Client: The target is a toxin from Enterobacterales: MPRYKLTDDAREDLREIRKYSLKQFGSVVTREYLHGMQVGMQRLAENRQMGSDNTEELGIQGLWCFPYMSHTIYYLLAPHGITVVGVLHQSRLPNILRWRGR

The starting nanobody, numbered sequentially along its chain, is: QVQLVESGGALVQPGGSLRLSCAASGFTLSNSNMRWYRQAPGKEREWVAGIITTVNVTSYEDSVKGRFTISRDDARNTVYLQMNSLKPEDTAVYYCAKLEFGSGFPAYTYWGQGTQVTVSS

Here is the predicted structure of the unmutated complex.
């Protein structure tokens, strides 16, 4: 079964989102937001064309993106499914992904 | 600019059904965290139901599970709350809400004006 994996940087992105959401909205909203994101990542692993190929826009070979509410999930295609390399707020330009070395 | 307008609140008998509507403008529903809250007299506002439209994942507060259903109609840009098997304890003003996360900024919740639901004999 195709599955998603997270880089260390993507895990840190999720930890920061969880911390922010707990502070701003509390545990109910946070559990729902992160659960929905997990569902979204698994669906992307199973149907990788749900997102958009951003290679040309970002200069990062094979980088795909998928909008999830206030955030964008950035991922690479992989034999196991997908590897998520970042989860950034929609207001941020994804240039930081170049510096992650993944 | 985001606006949310609730409608459909009414007086109903216990055991009855009611459908609330939340007409949204200033954004499209397809990628949104939409929620229903309610506030009974003398109580704090409490969460009732939510839908993450991006992935069509729904969630419910325990006391309404199996009785209430949140849904959306993207063509009408409207979120619904179908309420079945209503109880006097469901009496409240019901509010539609849209959550928006900031990037290091304070988060914001957009609220509608509310619609009154009264369940009594």
């Amino acid at each position: 079964m195709p599955r998603y994996k997270l880089t260390d940087d993507a895990r840190e992105d999720l930890r920061e989102i969880r911390k922010y959401s707990l502070k701003q909205f509390g545990s109910v909203v946070t559990r729902e937001y992160l659960h929905g994101m997990q569902v979204g990542m698994q669906r992307l692993a199973e149907n990788r064309q749900m997102g958009s190929d951003n290679t040309e826009e970002l200069g990062i070979q094979g980088l795909w993106c998928f909008p999830y509410m206030s955030h964008t999930i950035y991922y690479l295609l992989a034999p196991h499914g997908i590897t998520v390399v970042g989860v950034l707020h929609q207001s941020r330009l994804p240039n930081i992904l170049r510096w992650r070395g993944r | 600019q985001v606006q949310l307008v609730e409608s459909g609140g009414a007086l109903v008998q216990p055991g009855g059904s009611l459908r609330l509507s939340c007409a949204a403008s200033g954004f499209t529903l397809s990628n949104s965290n939409m929620r229903w809250y309610r506030q009974a007299p003398g109580k704090e506002r409490e969460w009732v139901a939510g839908i993450i439209t991006t992935v069509n994942v729904t969630s419910y507060e325990d006391s309404v599970k199996g009785r209430f259903t949140i849904s959306r109609d993207d063509a009408r840009n409207t979120v619904y709350l179908q309420m079945n098997s209503l109880k006097p304890e469901d009496t409240a003003v019901y509010y539609c809400a849209k959550l928006e996360f900031g990037s290091g900024f304070p988060a914001y919740t957009y609220w509608g004006q509310g619609t009154q639901v009264t369940v009594s004999s």

Consultant: All structures and binding outcomes here are computed predictions, not laboratory measurements.

Client: The binder's Gly102 hydrogen-bonds through its backbone to target Tyr20. What does G102Y do to affinity?

Consultant: It reduces predicted affinity, and the candidate has no reliable placement on the target. This stretch of CDR3 may need glycine's small size or flexibility.

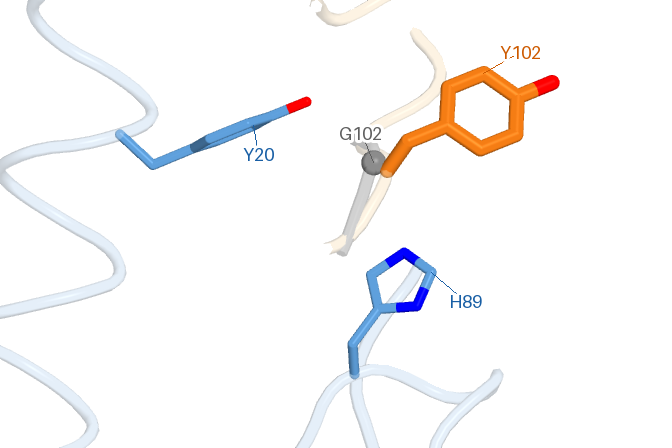
G102Y is shown with target Tyr20 and His89, with the old side chain gray, the new one orange and target residues blue. In every panel, a dashed line is a polar contact in that particular model; the text follows the consensus of the predictions, so the two can differ.

Client: Binder Ala107 rests against target Tyr20, Gln24 and Phe25, with backbone hydrogen bonds to the first two. Does A107G reduce affinity?

Consultant: No, predicted affinity rises, and A107G enters the parent sequence. Gly107 keeps only the bond to Tyr20, so the contacts don't explain the gain. Perhaps glycine lets the loop relax.

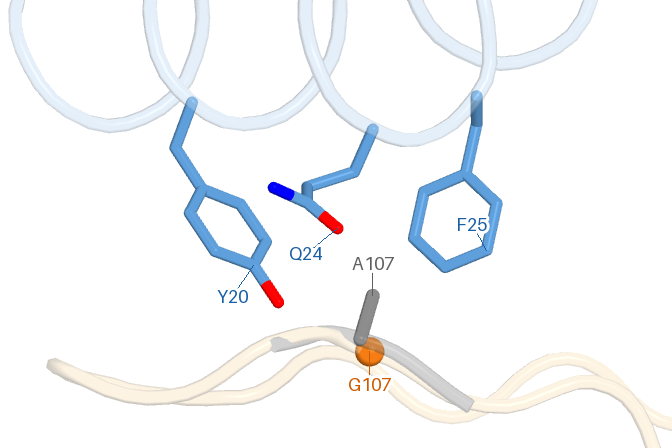
A107G is shown with target Tyr20, Gln24 and Phe25.

Client: In CDR2, Ser59 touches and hydrogen-bonds to target Glu32. Would you expect S59R to destabilise the complex?

Consultant: Yes, severely, and no convincing pose is predicted. Although arginine complements glutamate's charge, it may be too long for a spot where serine already reaches its partner.

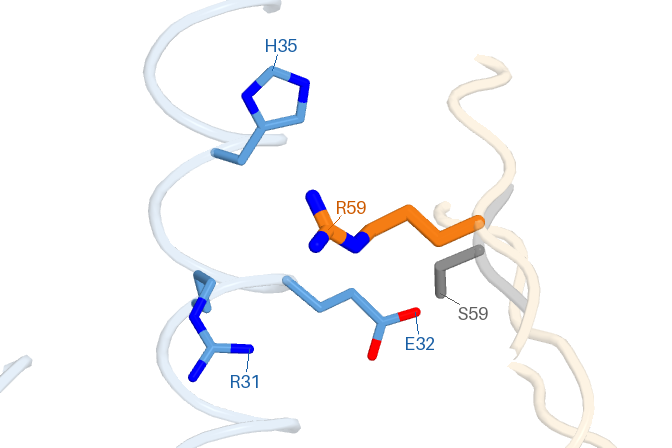
S59R is shown with target Arg31, Glu32 and His35.

Client: Binder Val55 sits against target Gly36 and Tyr68, its backbone bonded to Arg43. After V55I, is binding more or less avid?

Consultant: Far less avid, the prediction suggests, with the pose uncertain. Valine lies close against a target helix, possibly leaving no room for another carbon.

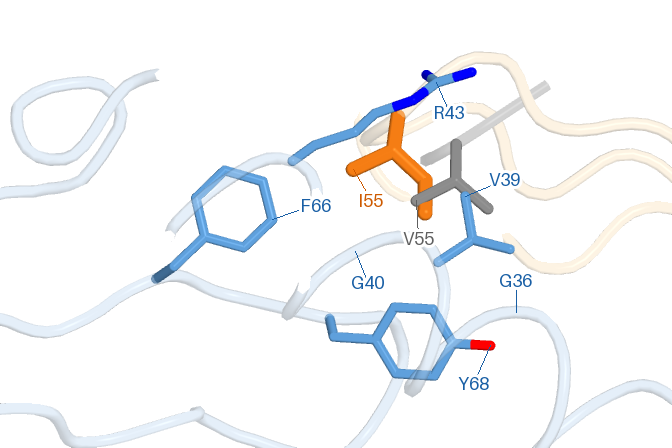
V55I is shown with target Gly36, Arg43, Tyr68 and neighbours.

Client: Ser103 in CDR3 contacts target His89. Does the S103R candidate bind more tightly than the parent sequence?

Consultant: No, less tightly, as modelled. Arg103 still contacts His89 but also meets target Arg92, and the two positive charges may repel.

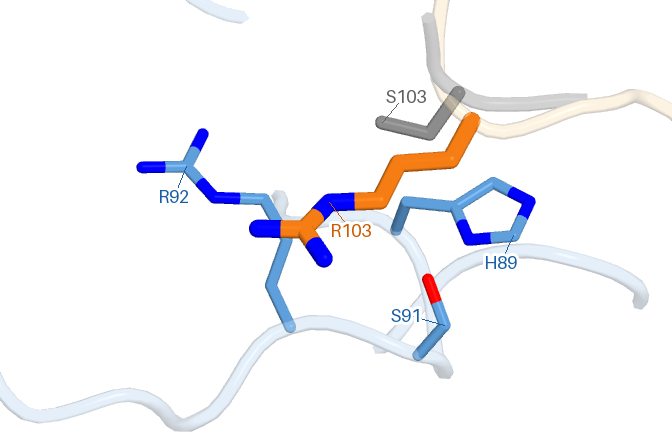
S103R is shown with target His89, Ser91 and Arg92.

Client: Binder Phe105 makes a backbone hydrogen bond to target Tyr20. True or false: F105L changes binding very little.

Consultant: True, in the prediction. Leucine keeps that bond, which presumably needs no aromatic side chain. The parent sequence retains Phe105.

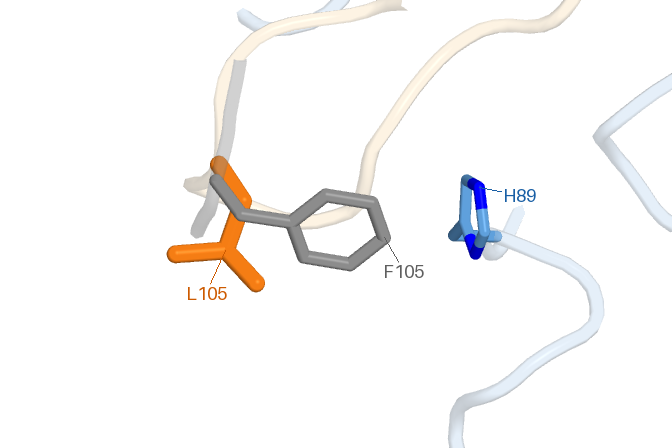
F105L is shown with target His89.

Client: Arg35 in CDR1 forms a salt bridge with target Glu32. What does R35L do to affinity?

Consultant: It sharply reduces predicted affinity, leaving no dependable pose. Leucine cannot pair with the negative charge, so an important anchor is probably lost.

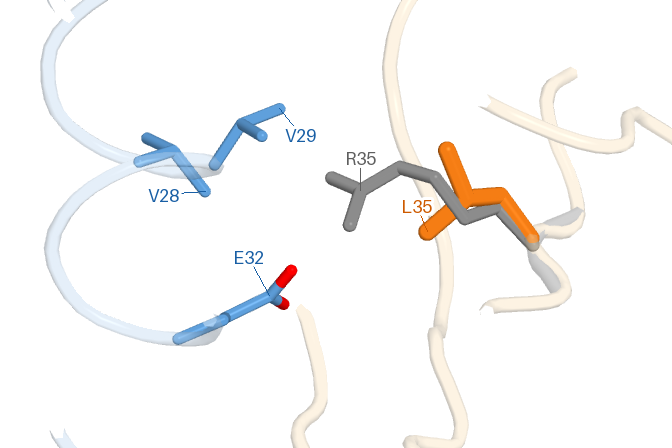
R35L is overlaid on the earlier design's pose, beside target Val28, Val29 and Glu32.

Client: Does R35I, replacing the same salt-bridging arginine, reduce affinity?

Consultant: Yes, computed affinity falls steeply, and the placement is again uncertain. A differently branched hydrocarbon apparently cannot replace the charge either.

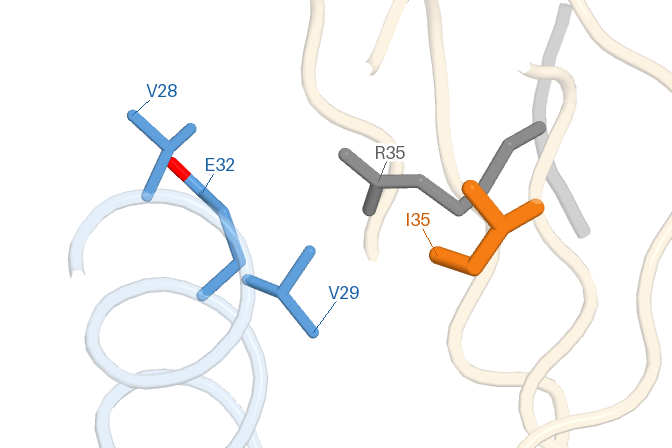
R35I is shown with target Val28, Val29 and Glu32.

Client: Asn33 in CDR1 touches target Met69. Would you expect N33F to destabilise the complex?

Consultant: No, the complex is predicted to be more stable, and N33F joins A107G in the parent sequence. The ring keeps Met69 and adds target Val29, Glu32 and Tyr33, probably filling a largely hydrophobic hollow that asparagine leaves open.

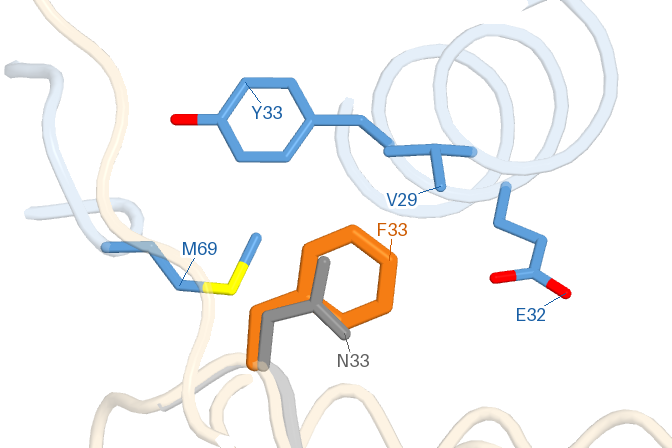
N33F is shown with target Val29, Glu32, Tyr33 and Met69.

Client: Phe101 in CDR3 nestles among target Ser21, Phe25, Val29, Tyr33 and His71, with backbone bonds to Ser70 and His89. After F101R, is binding more or less avid?

Consultant: Much less avid, by prediction, and no credible pose emerges. This aromatic-rich pocket likely suits a nonpolar ring far better than a buried charge.

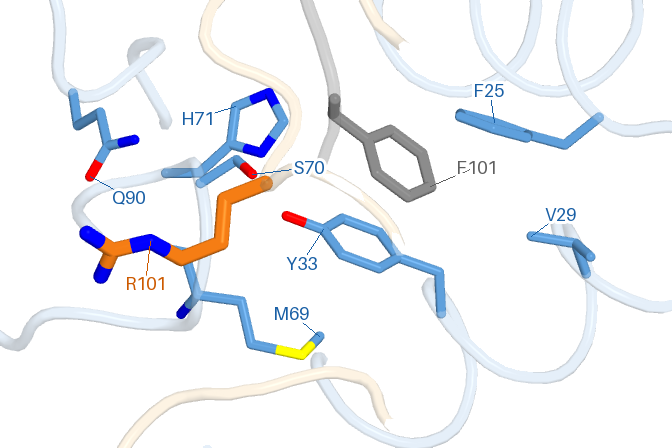
F101R is overlaid on the earlier design's pose, among target residues including Phe25, Val29, Tyr33 and His71.

Client: Binder Ser103 still contacts target His89. Does S103R tighten binding in the current parent sequence?

Consultant: No, predicted binding is about as tight, so serine stays. Arg103 again meets target His89 and the like-charged Arg92. Any repulsion seems tolerable in this background, though the contacts don't show why.

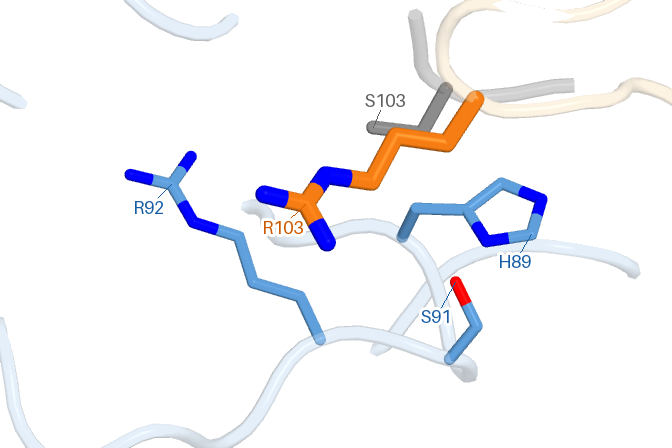
S103R is shown with target His89, Ser91 and Arg92.

Client: Pro106 in CDR3 only grazes target Gln24. True or false: P106I changes binding very little.

Consultant: False; predicted binding improves, and the mutation is kept. Ile106 merely brushes target Tyr20 and Gln24. However, binder Phe105 now lies against Tyr20, and both it and Gly107 gain backbone hydrogen bonds to Gln24, while binder Ser103 loses its contact with target His89. Removing proline's constraint may let the loop settle along the helix.

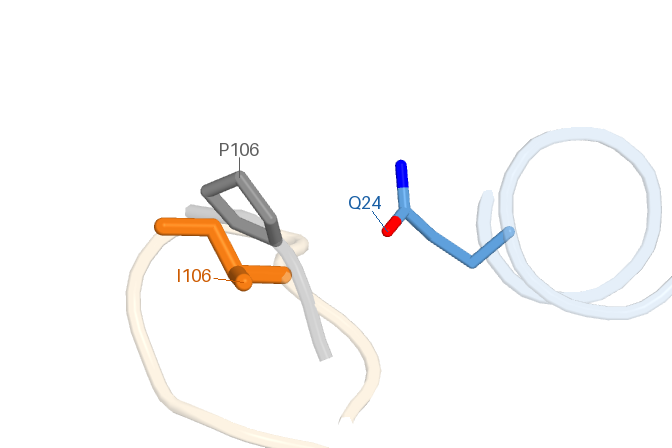
P106I is shown with target Gln24.

Client: Val57 in CDR2 leans on target Val39. What does V57N do to affinity?

Consultant: It lowers predicted affinity. Asn57 loses Val39 and only skims target Glu32, His35 and Gly36, apparently giving up a hydrophobic contact with no hydrogen bond in return.

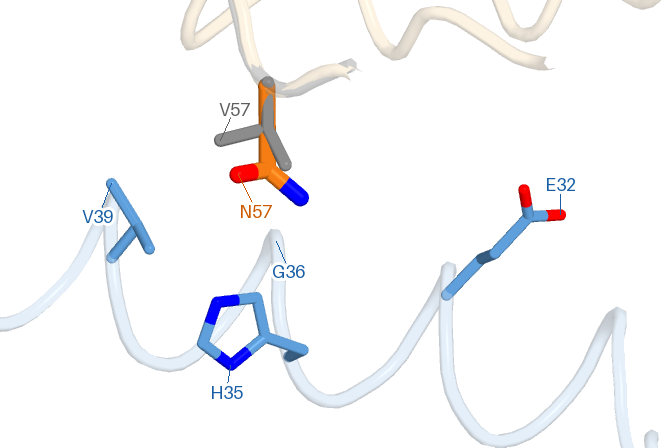
V57N is shown with target Glu32, His35, Gly36 and Val39.

Client: Binder Val55 still meets target Gly36 and Tyr68 and bonds to Arg43. Does V55Y reduce affinity?

Consultant: Yes, predicted affinity drops greatly, with no trustworthy pose. Together with the isoleucine result, this suggests a space too tight for larger side chains.

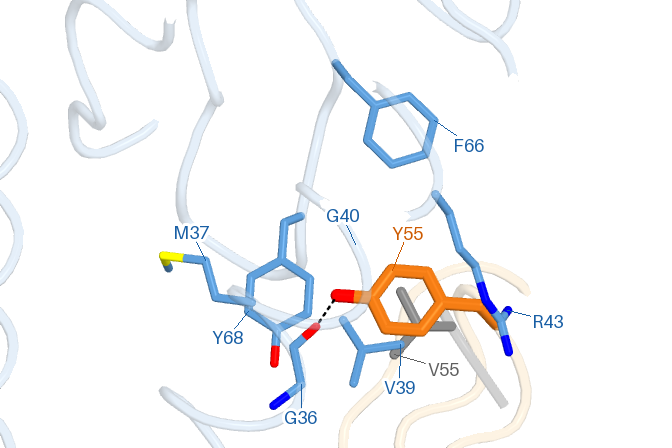
V55Y is shown with target Gly36, Arg43, Tyr68 and neighbours.

Client: Binder Arg35 remains paired with target Glu32. Would you expect R35H to destabilise the complex?

Consultant: Yes, the modelled complex is much less stable. His35 makes no consistent contact with the target. Shorter and mostly neutral, histidine probably shares leucine's and isoleucine's inability to supply the salt bridge.

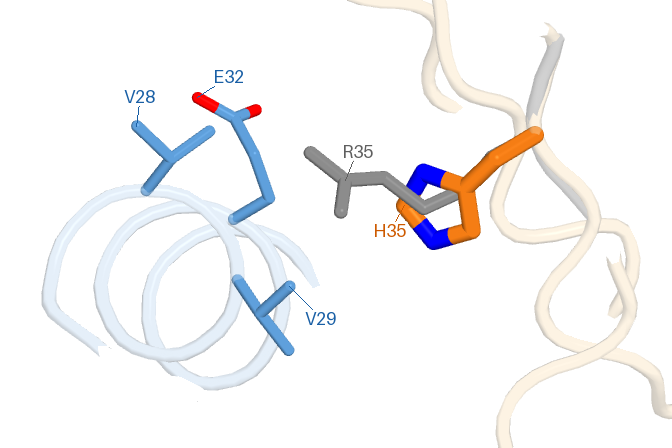
R35H is shown with target Val28, Val29 and Glu32.

Client: The binder's Ser32, in CDR1, hardly reaches target Met69. After S32H, is binding more or less avid?

Consultant: Far less avid, as predicted. His32 has the same marginal contact, so the interface offers no clear explanation. Its bulk might disturb the loop that holds binder Phe33.

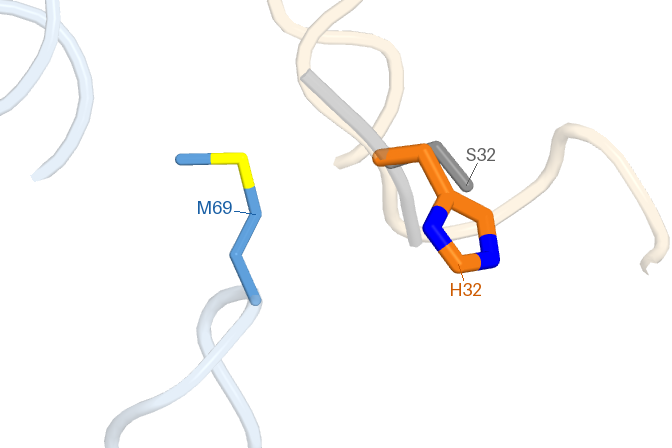
S32H is shown with target Met69.

Client: Binder Gly102 still has its backbone bond to target Tyr20. Does G102Y bind more tightly than the parent sequence as it now stands?

Consultant: No, it is predicted to bind less tightly. Tyr102 loses that bond and only brushes target His89, while binder Phe101 loses contact with target His71. Tyrosine plausibly distorts the loop beside the aromatic pocket.

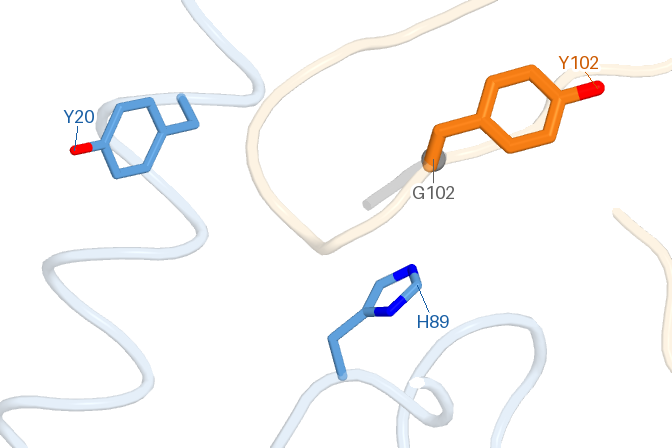
G102Y is shown with target Tyr20 and His89.

Client: Which candidate is best overall?

Consultant: N33F/P106I/A107G, which has a confidently modelled interface and is predicted to bind far better than the starting nanobody: QVQLVESGGALVQPGGSLRLSCAASGFTLSNSFMRWYRQAPGKEREWVAGIITTVNVTSYEDSVKGRFTISRDDARNTVYLQMNSLKPEDTAVYYCAKLEFGSGFIGYTYWGQGTQVTVSS

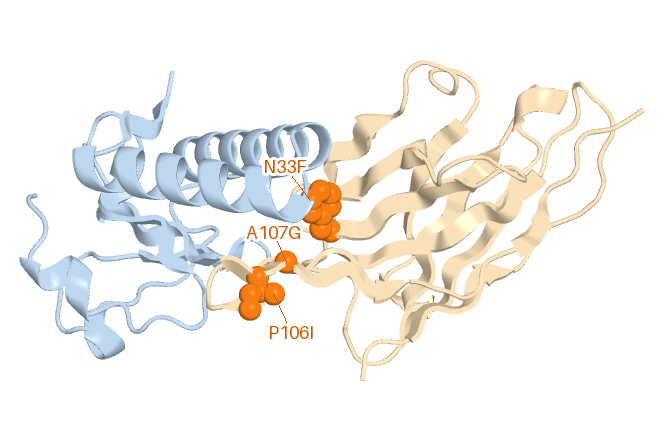
The final complex is shown with the target pale blue, the binder pale orange and side chains that differ from the start as orange spheres.

Client: What does this target want from a binder?

Consultant: The predictions favor aromatic rings at binder positions 33 and 101, against the patch around target Val29 and Tyr33, and arginine at 35 to pair with target Glu32. In CDR2 they favor compact side chains: serine at 59 to hydrogen-bond to that glutamate, valine at 55 against target Gly36 and Tyr68, and valine at 57 against target Val39. In CDR3, glycines at 102 and 107 and isoleucine at 106 appear to help the backbone bond to target Tyr20 and Gln24.

They argue against extra bulk at binder positions 32, 55, 59 and 102, a positive charge at 101, a polar amide at 57, and giving up the salt bridge at 35. Arginine at 103, beside target Arg92, is neutral at best.